# A minibinder against an EfeO-type cupredoxin-like domain

The target was an EfeO-type cupredoxin-like domain-containing protein from Actinoplanes, and the binder was a 65-residue minibinder.

Target sequence: MKRADIAFAAVGMVLLAGCSQASAAHAVTGCSSAAPGTVTVTAAVLDGRADPAPHRVAVPLGGTVQVQISADRVRQVHIHGYDLEYDAAPGTPGCVSFTADRAGLFDVEAHPDTLLVQLEVR

Starting binder sequence: GPNLLELDPDFDFDDFYEEFPEMQLVAGYSYYVDDSGKIQVDFHSPEKYERLAPYFNEYRRRRGQ

Predicted complex (target, then binder):
């Protein structure tokens, strides 16, 4: 097949799959206000990738940590070592607060297999 | 988890990451210090154990640990 000039007028078929295109008009309310001294961790999973790129966050042993994850699709977030699992969804950031009472290095992951942050607790 | 690797308390993670830079910020494992002072590396699945544990074991082999 050498050269087929397909002179189809491209009919713009607008497939409106989403109904919530106006999410920019709402303030996204994250987690509850953190108490003073809380380590606040914020990250996003967009198109299967972490934003910002994966990094470590230092947390004092025994300190309070609040983890807020934004997502462009429903994703399950897992904080390994503390076995916390919760969802993040478009317009509804996933939030959890906990006491970091176990020393070590722990992945914050969006399933499947997207590293967001590592918590270094010491 | 059922996919654990025990390391001596003096395992040098900084030197490990210099030896194996590809292990920096890799998903699929965590580690913690247990009650006896040993380091437990917890691989999050059997597939992660098979893929990642060899890096720790090769480092230990190179250092005589």
């Amino acid at each position: 097949m050498k050269r087929a000039d397909i002179a189809f007028a491209a009919v713009g078929m607008v497939l409106l799959a989403g109904c919530s295109q106006a999410s920019a008009a709402h303030a996204v309310t994250g987690c509850s206000s953190a108490a003073p001294g809380t380590v606040t961790v914020t990250a996003a999973v967009l198109d299967g990738r972490a934003d910002p790129a994966p990094h470590r966050v230092a947390v004092p042993l025994g300190g309070t940590v609040q983890v807020q994850i934004s997502a462009d699709r429903v994703r399950q977030v897992h904080i390994h070592g503390y076995d916390l699992e919760y969802d993040a969804a478009p317009g509804t950031p996933g939030c959890v607060s906990f006491t970091a009472d176990r020393a070590g290095l722990f992945d914050v992951e969006a399933h499947p297999d997207t590293l967001l942050v590592q918590l270094e607790v010491r | 988890g059922p996919n654990l690797l025990e390391l001596d308390p003096d395992f040098d993670f900084d030197d490990f990451y210099e030896e194996f830079p590809e292990m920096q910020l890799v998903a699929g494992y965590s580690y913690y210090v247990d009650d006896s002072g040993k380091i437990q590396v917890d691989f999050h699945s059997p597939e992660k154990y098979e893929r990642l544990a060899p890096y720790f074991n090769e480092y230990r082999r190179r250092r005589g640990q």

The site consisted of β-strands and their adjoining loops. Target residues Leu105, Phe106 and Asp107 offered a stretch of strand whose backbone could take a partner. Around it lay Pro54, His55, Arg56, Leu115 and Gln118, together with the loop residues His80 and Asp113.

In the starting design, Ser30 and Tyr31 of the binder's second strand hydrogen-bonded to that backbone, while Tyr32 rested on target Phe106. Further contacts came from binder Tyr17 in the first helix, Leu25, Ala27, Gly28 and His44 in loops, and Lys48 in the second helix.

All structures and changes in binding described here were computed, not measured. Each variant carried a single replacement in the running best, which at first was the starting design.

## Tyrosine 31 to aspartate

Assessed against the target, the tyrosine 31 to aspartate variant fell below the running best in predicted binding. Binder Tyr31 had both paired with the backbone of target Leu105 and packed against that residue. With aspartate, the binder could not be placed reliably. A short, charged side chain was presumably a poor neighbour for leucine, and tyrosine was retained.

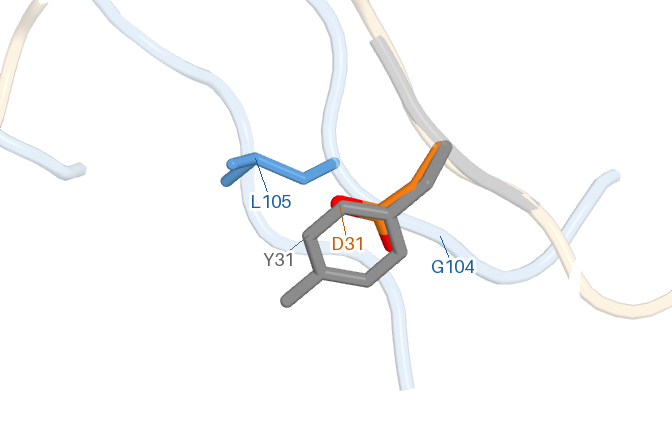
Tyrosine 31 (gray) to aspartate (orange), with the variant laid onto the earlier pose beside target Gly104 and Leu105 (blue). Each close-up shows one of several predicted models, with close polar atoms joined by dashes; the description keeps to bonds found in a majority of the models.

## Leucine 25 to phenylalanine

Changing leucine 25 to phenylalanine probably left the binder holding the target about as tightly, according to the prediction. The loop leucine had lain against target Pro54, His55 and Gln118, whereas the ring met Pro54, His55 and Arg56. This looked like an even exchange between hydrophobic side chains, and the running best was unchanged.

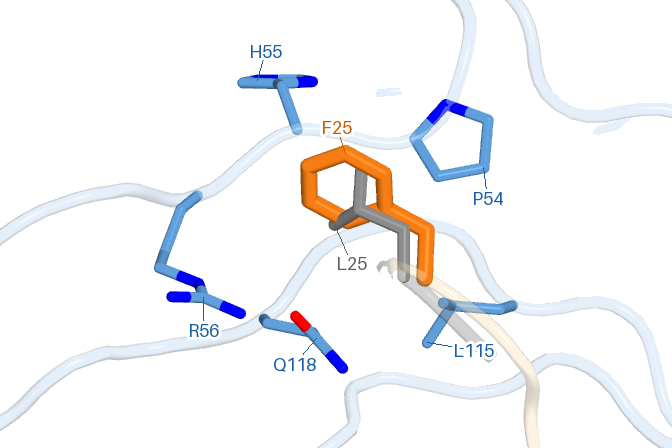
Leucine 25 to phenylalanine among target Pro54, His55, Arg56, Leu115 and Gln118.

## Tyrosine 31 to phenylalanine

With tyrosine 31 changed to phenylalanine, the running best was expected to be roughly matched. Phenylalanine preserved both the backbone pairing and the packing with target Leu105, although the pose shifted and binder Tyr17 lost its hydrogen bond to target Arg56. Taken with the aspartate result, this suggested that the ring mattered more than its hydroxyl. The replacement was not carried forward.

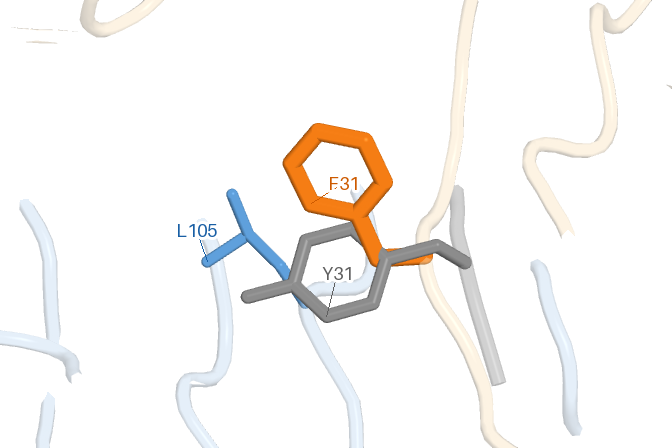
Tyrosine 31 to phenylalanine beside target Leu105, with the old binder laid onto the new pose.

## Methionine 23 to leucine

The binder with methionine 23 changed to leucine approximately equalled the running best in modelled binding. Neither side chain made lasting contact with the target from this loop position, which probably explained the indifference. Methionine stayed.

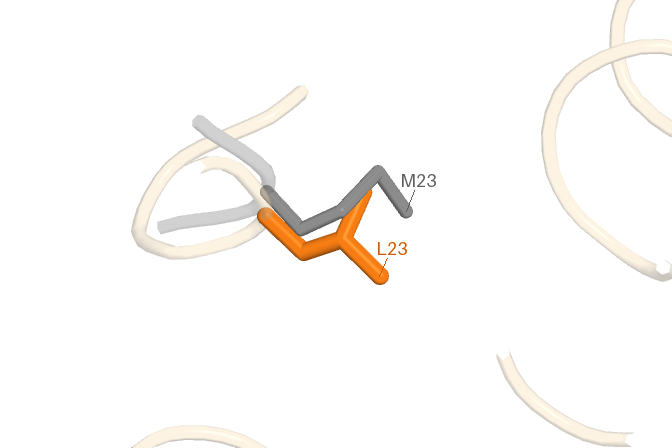
Methionine 23 to leucine, with no target residue near enough to be drawn.

## Tyrosine 17 to tryptophan

The tyrosine 17 to tryptophan variant was predicted to have enhanced affinity. From the first helix, tyrosine had hydrogen-bonded to target Arg56, while tryptophan lay against both Arg56 and Leu105. A broad indole ring can cover arginine and aliphatic side chains alike, and that coverage apparently outweighed the lost bond. This variant became the running best.

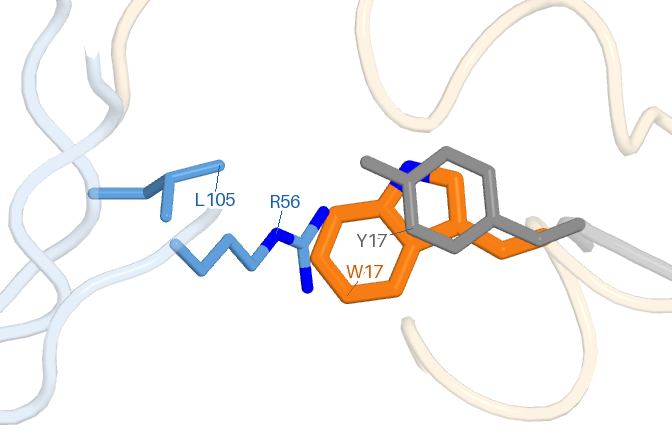
Tyrosine 17 to tryptophan beside target Arg56 and Leu105.

## Serine 30 to alanine

For this binder, changing serine 30 to alanine hindered predicted binding. Alanine still touched target Phe106, but the hydrogen bond to the backbone of target Asp107 disappeared. Since the two residues differ only by a hydroxyl, that group probably helped fasten the binder's strand to the target. Serine was kept.

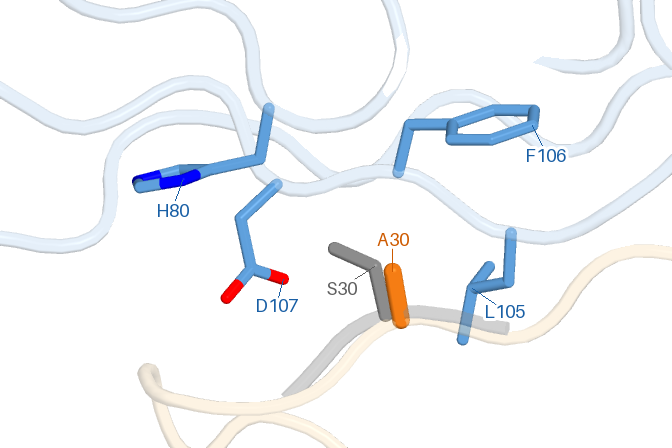
Serine 30 to alanine near target His80, Leu105, Phe106 and Asp107.

## Leucine 25 to histidine

Computation placed the leucine 25 to histidine variant far below the running best. Leucine's contacts with target Pro54, His55 and Gln118 gave way to a complex with no dependable arrangement. Because the larger phenylalanine had been tolerated, the polarity of histidine seemed a likelier cause than its bulk. The variant was set aside.

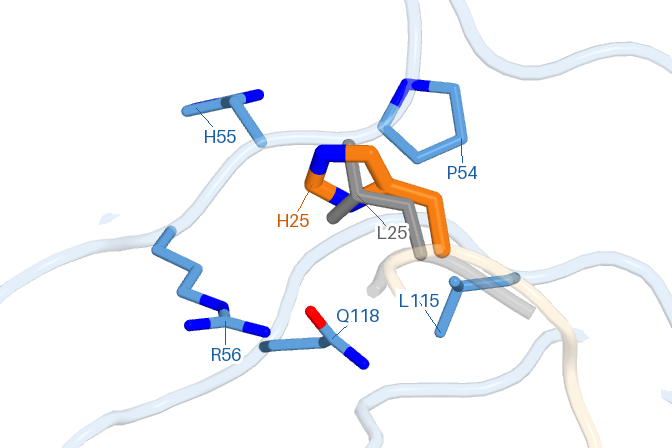
Leucine 25 to histidine with target Pro54, His55, Arg56, Leu115 and Gln118.

## Histidine 44 to asparagine

Changing histidine 44 to asparagine was predicted to loosen the binder's hold. This loop histidine had hydrogen-bonded to target His80 and packed against His80 and Asp107. Asparagine maintained the His80 interactions but no longer reached Asp107. Elsewhere, binder Ala27 picked up contact with target Leu115, and binder Leu25 parted from target Gln118. A hydrogen bond apparently could not stand in for the ring's fit, and histidine remained.

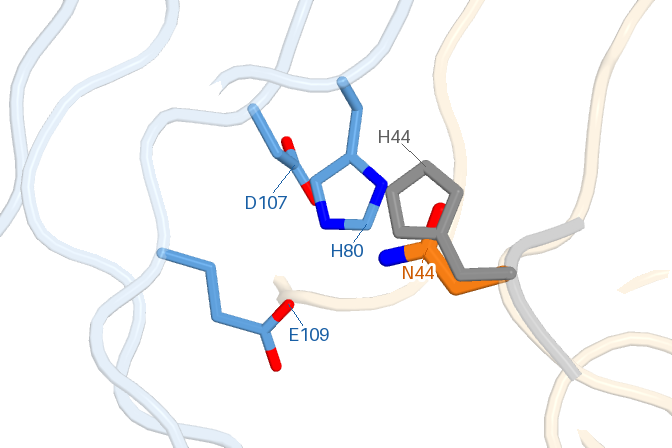
Histidine 44 to asparagine near target His80, Asp107 and Glu109.

## Histidine 44 to tyrosine

When histidine 44 was changed to tyrosine, the running best remained the better predicted binder. Tyrosine lay against target His80 and Asp107, but directed its hydrogen bond to Asp107 instead of His80. Binder Gly28 lost its backbone hydrogen bond to Asp107, while binder Ser30 gained a bond to the backbone of target Leu105. The longer ring may have disturbed the polar network around the aspartate.

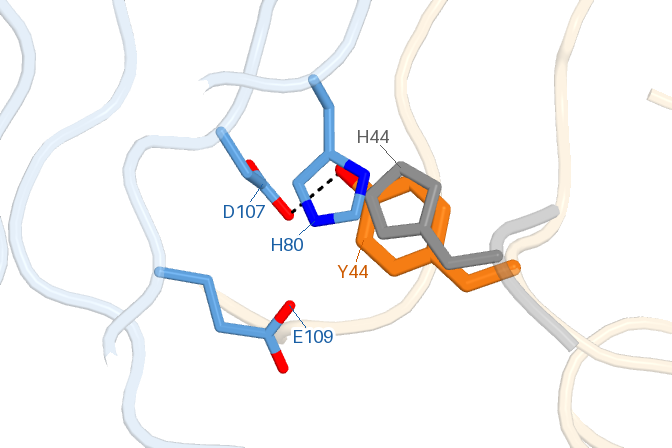
Histidine 44 to tyrosine beside target His80, Asp107 and Glu109.

## Histidine 44 to lysine

The binder with histidine 44 changed to lysine greatly underperformed the running best in the calculations. No trustworthy pose emerged, so there were no new contacts to interpret. A flexible, charged chain was plausibly unable to reproduce the compact ring's fit against target His80 and Asp107. Histidine was again retained.

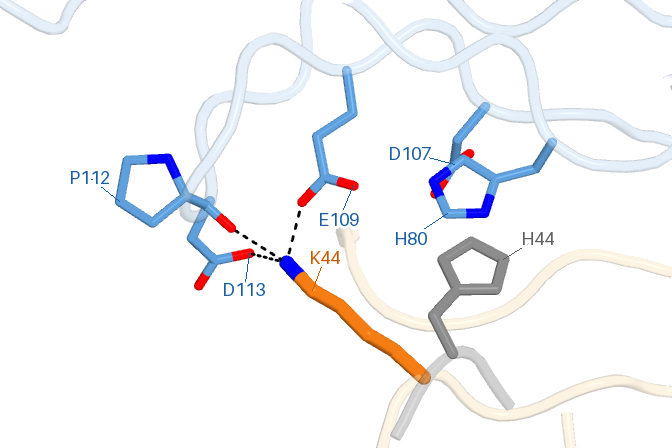
Histidine 44 to lysine with target His80, Asp107, Glu109, Pro112 and Asp113.

## Leucine 25 to glutamine

The leucine 25 to glutamine variant was computed to have much lower affinity. Where leucine had nestled against target Pro54, His55 and Gln118, glutamine left the binder's position uncertain. Its resemblance to the histidine result suggested that this patch favored a nonpolar partner, despite its own polar residues. The replacement was dropped.

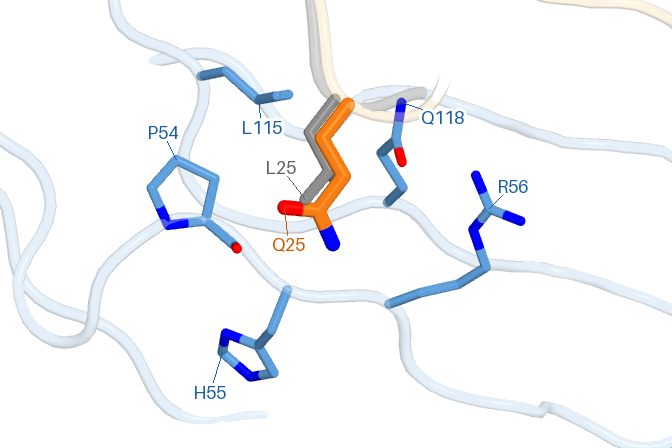
Leucine 25 to glutamine near target Pro54, His55, Arg56, Leu115 and Gln118.

## Tyrosine 32 to serine

For this binder, changing tyrosine 32 to serine helped predicted binding. In the running best, this strand tyrosine had leaned on target Arg102 and Phe106. Serine stayed in touch with Phe106 and formed a hydrogen bond to Arg102. The gain may have come from that bond, or from a smaller side chain sitting more easily beside the target's strand. Ser32 joined Trp17 in the running best.

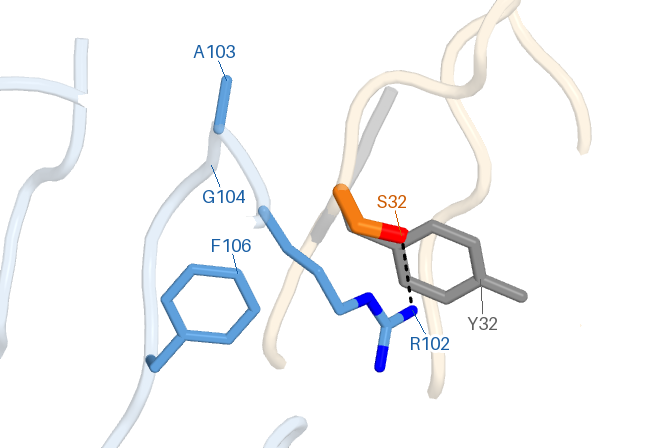
Tyrosine 32 to serine beside target Arg102, Ala103, Gly104 and Phe106.

## Glutamine 24 to glutamate

Modelling put the glutamine 24 to glutamate variant about level with the running best. The backbone of this loop residue had hydrogen-bonded to target Arg56 and Gln118, and only the Gln118 bond persisted. The new carboxylate formed no salt bridge with Arg56. A position acting through its backbone may have cared little about the added charge, and glutamine stayed.

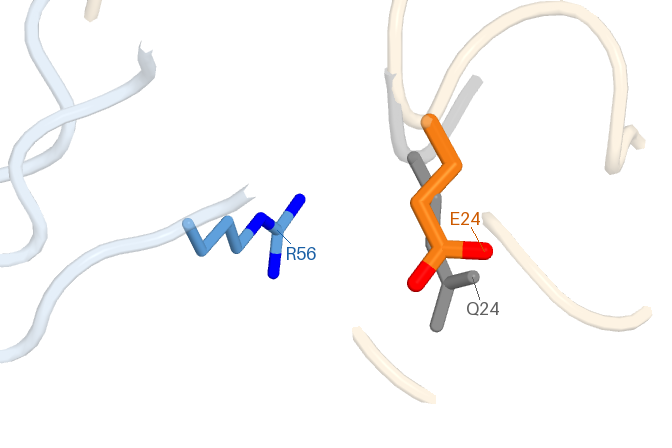
Glutamine 24 to glutamate near target Arg56.

## Leucine 25 to phenylalanine, with Trp17 and Ser32

Made in the current running best, leucine 25 to phenylalanine was predicted to leave the binder holding the target far more tightly. Leucine by now touched only target His55 and Gln118. Phenylalanine kept those neighbours and also reached Pro54, while binder Ala27 came to rest against target Asp113.

The same replacement had been roughly neutral in the starting design. The intervening replacements may have seated the loop so that a larger hydrophobic side chain was needed to span the patch, although no variant separated the influence of Trp17 from that of Ser32. Phe25 was carried forward.

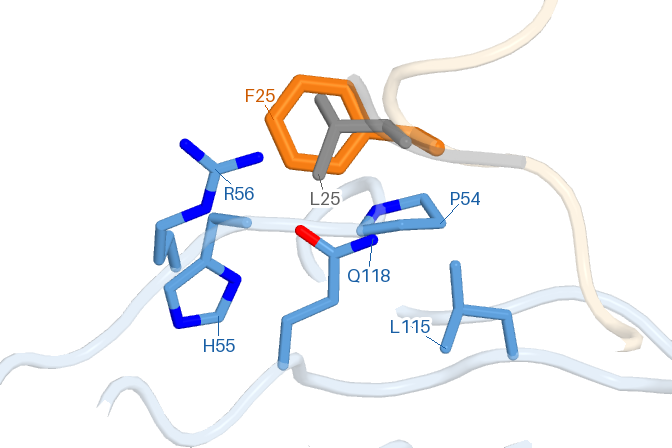
Leucine 25 to phenylalanine beside target Pro54, His55, Arg56, Leu115 and Gln118.

## Histidine 44 to arginine

With histidine 44 changed to arginine, the running best was expected to remain by far the better binder. Histidine at this stage lay against target His80 and Asp107, without its earlier hydrogen bond. Arginine exchanged that packing for salt bridges with target Glu109 and Asp113. Exposed ion pairs compete with water and immobilize a long side chain, so they may have been poor compensation for histidine's fit.

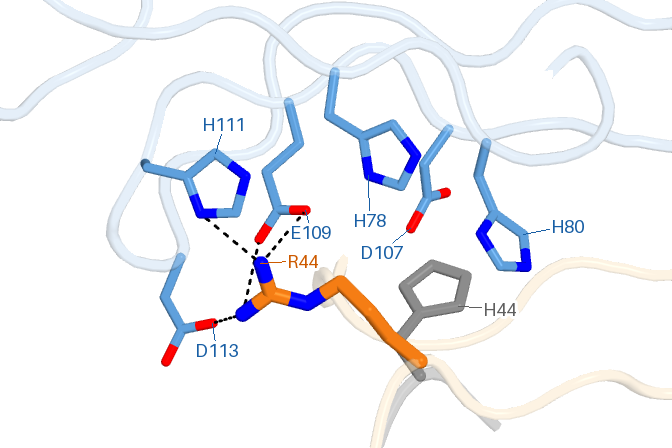
Histidine 44 to arginine among target His78, His80, Asp107, Glu109, His111 and Asp113.

## Lysine 48 to leucine

The binder with lysine 48 changed to leucine fell far short of the running best in predicted binding. From the second helix, lysine had formed a salt bridge with target Asp113. Leucine found no lasting partner, and binder Ala27 also lost touch with Asp113. The charge pair probably secured this part of the interface, a role that a hydrocarbon side chain could not fill. Lysine was kept.

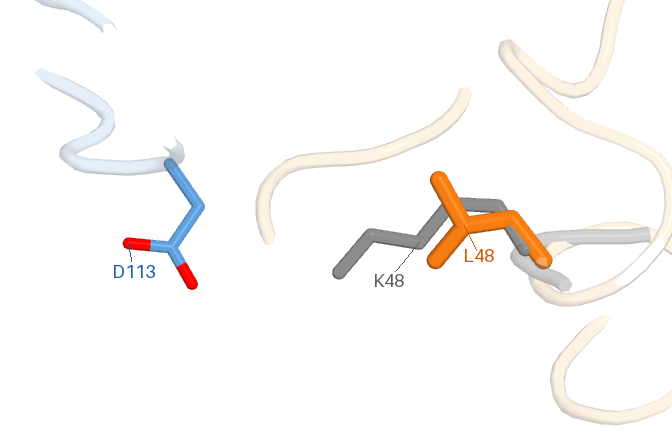
Lysine 48 to leucine near target Asp113.

## The final design

The best design overall combined tyrosine 17 to tryptophan, tyrosine 32 to serine and leucine 25 to phenylalanine. It was predicted to bind far better than the starting design, and its interface was modelled with confidence.

Final binder sequence: GPNLLELDPDFDFDDFWEEFPEMQFVAGYSYSVDDSGKIQVDFHSPEKYERLAPYFNEYRRRRGQ

In this complex, the strand pairing also joined binder Val33 to target Ala103. Binder Ser32 still touched target Phe106, but its hydrogen bond to Arg102 was no longer present, which left the importance of that bond uncertain.

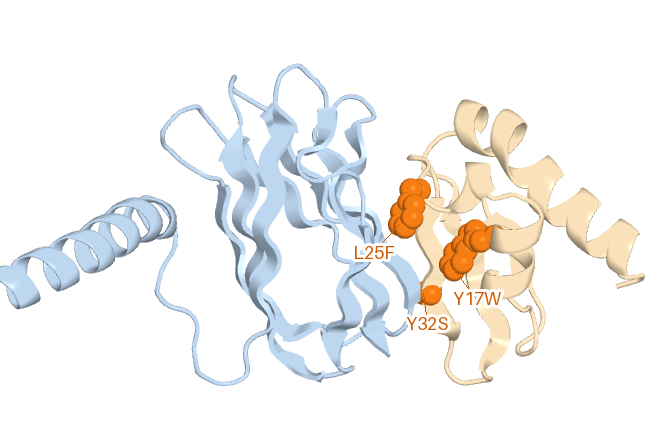
The final complex, with the target pale blue, the binder pale orange and the side chains that differ from the start as orange spheres.

## What this target wanted from a binder

The predictions favored a binder strand paired with target Ala103 and Leu105. Along it, they preferred a serine hydroxyl at position 30 for the backbone of target Asp107, an aromatic ring at 31 against Leu105, and a small serine over tyrosine at 32. Backbone hydrogen bonds from binder Gln24 and Gly28 to target Gln118 and Asp107, respectively, accompanied this pairing.

Around the strand, they favored tryptophan at binder position 17 over target Arg56 and Leu105, and a hydrophobic residue at 25 against Pro54, His55 and Gln118. Phenylalanine surpassed leucine there only in the design carrying Trp17 and Ser32. Histidine was the best residue tried at binder position 44, beside target His80 and Asp107, and a positively charged lysine at 48 suited Asp113.

The replacements to avoid, on these predictions, were polar residues at binder position 25, aspartate at 31, and those removing the hydroxyl at 30 or the charge at 48. At position 44, asparagine and tyrosine were disfavored and long cationic side chains much more so, even when new salt bridges formed.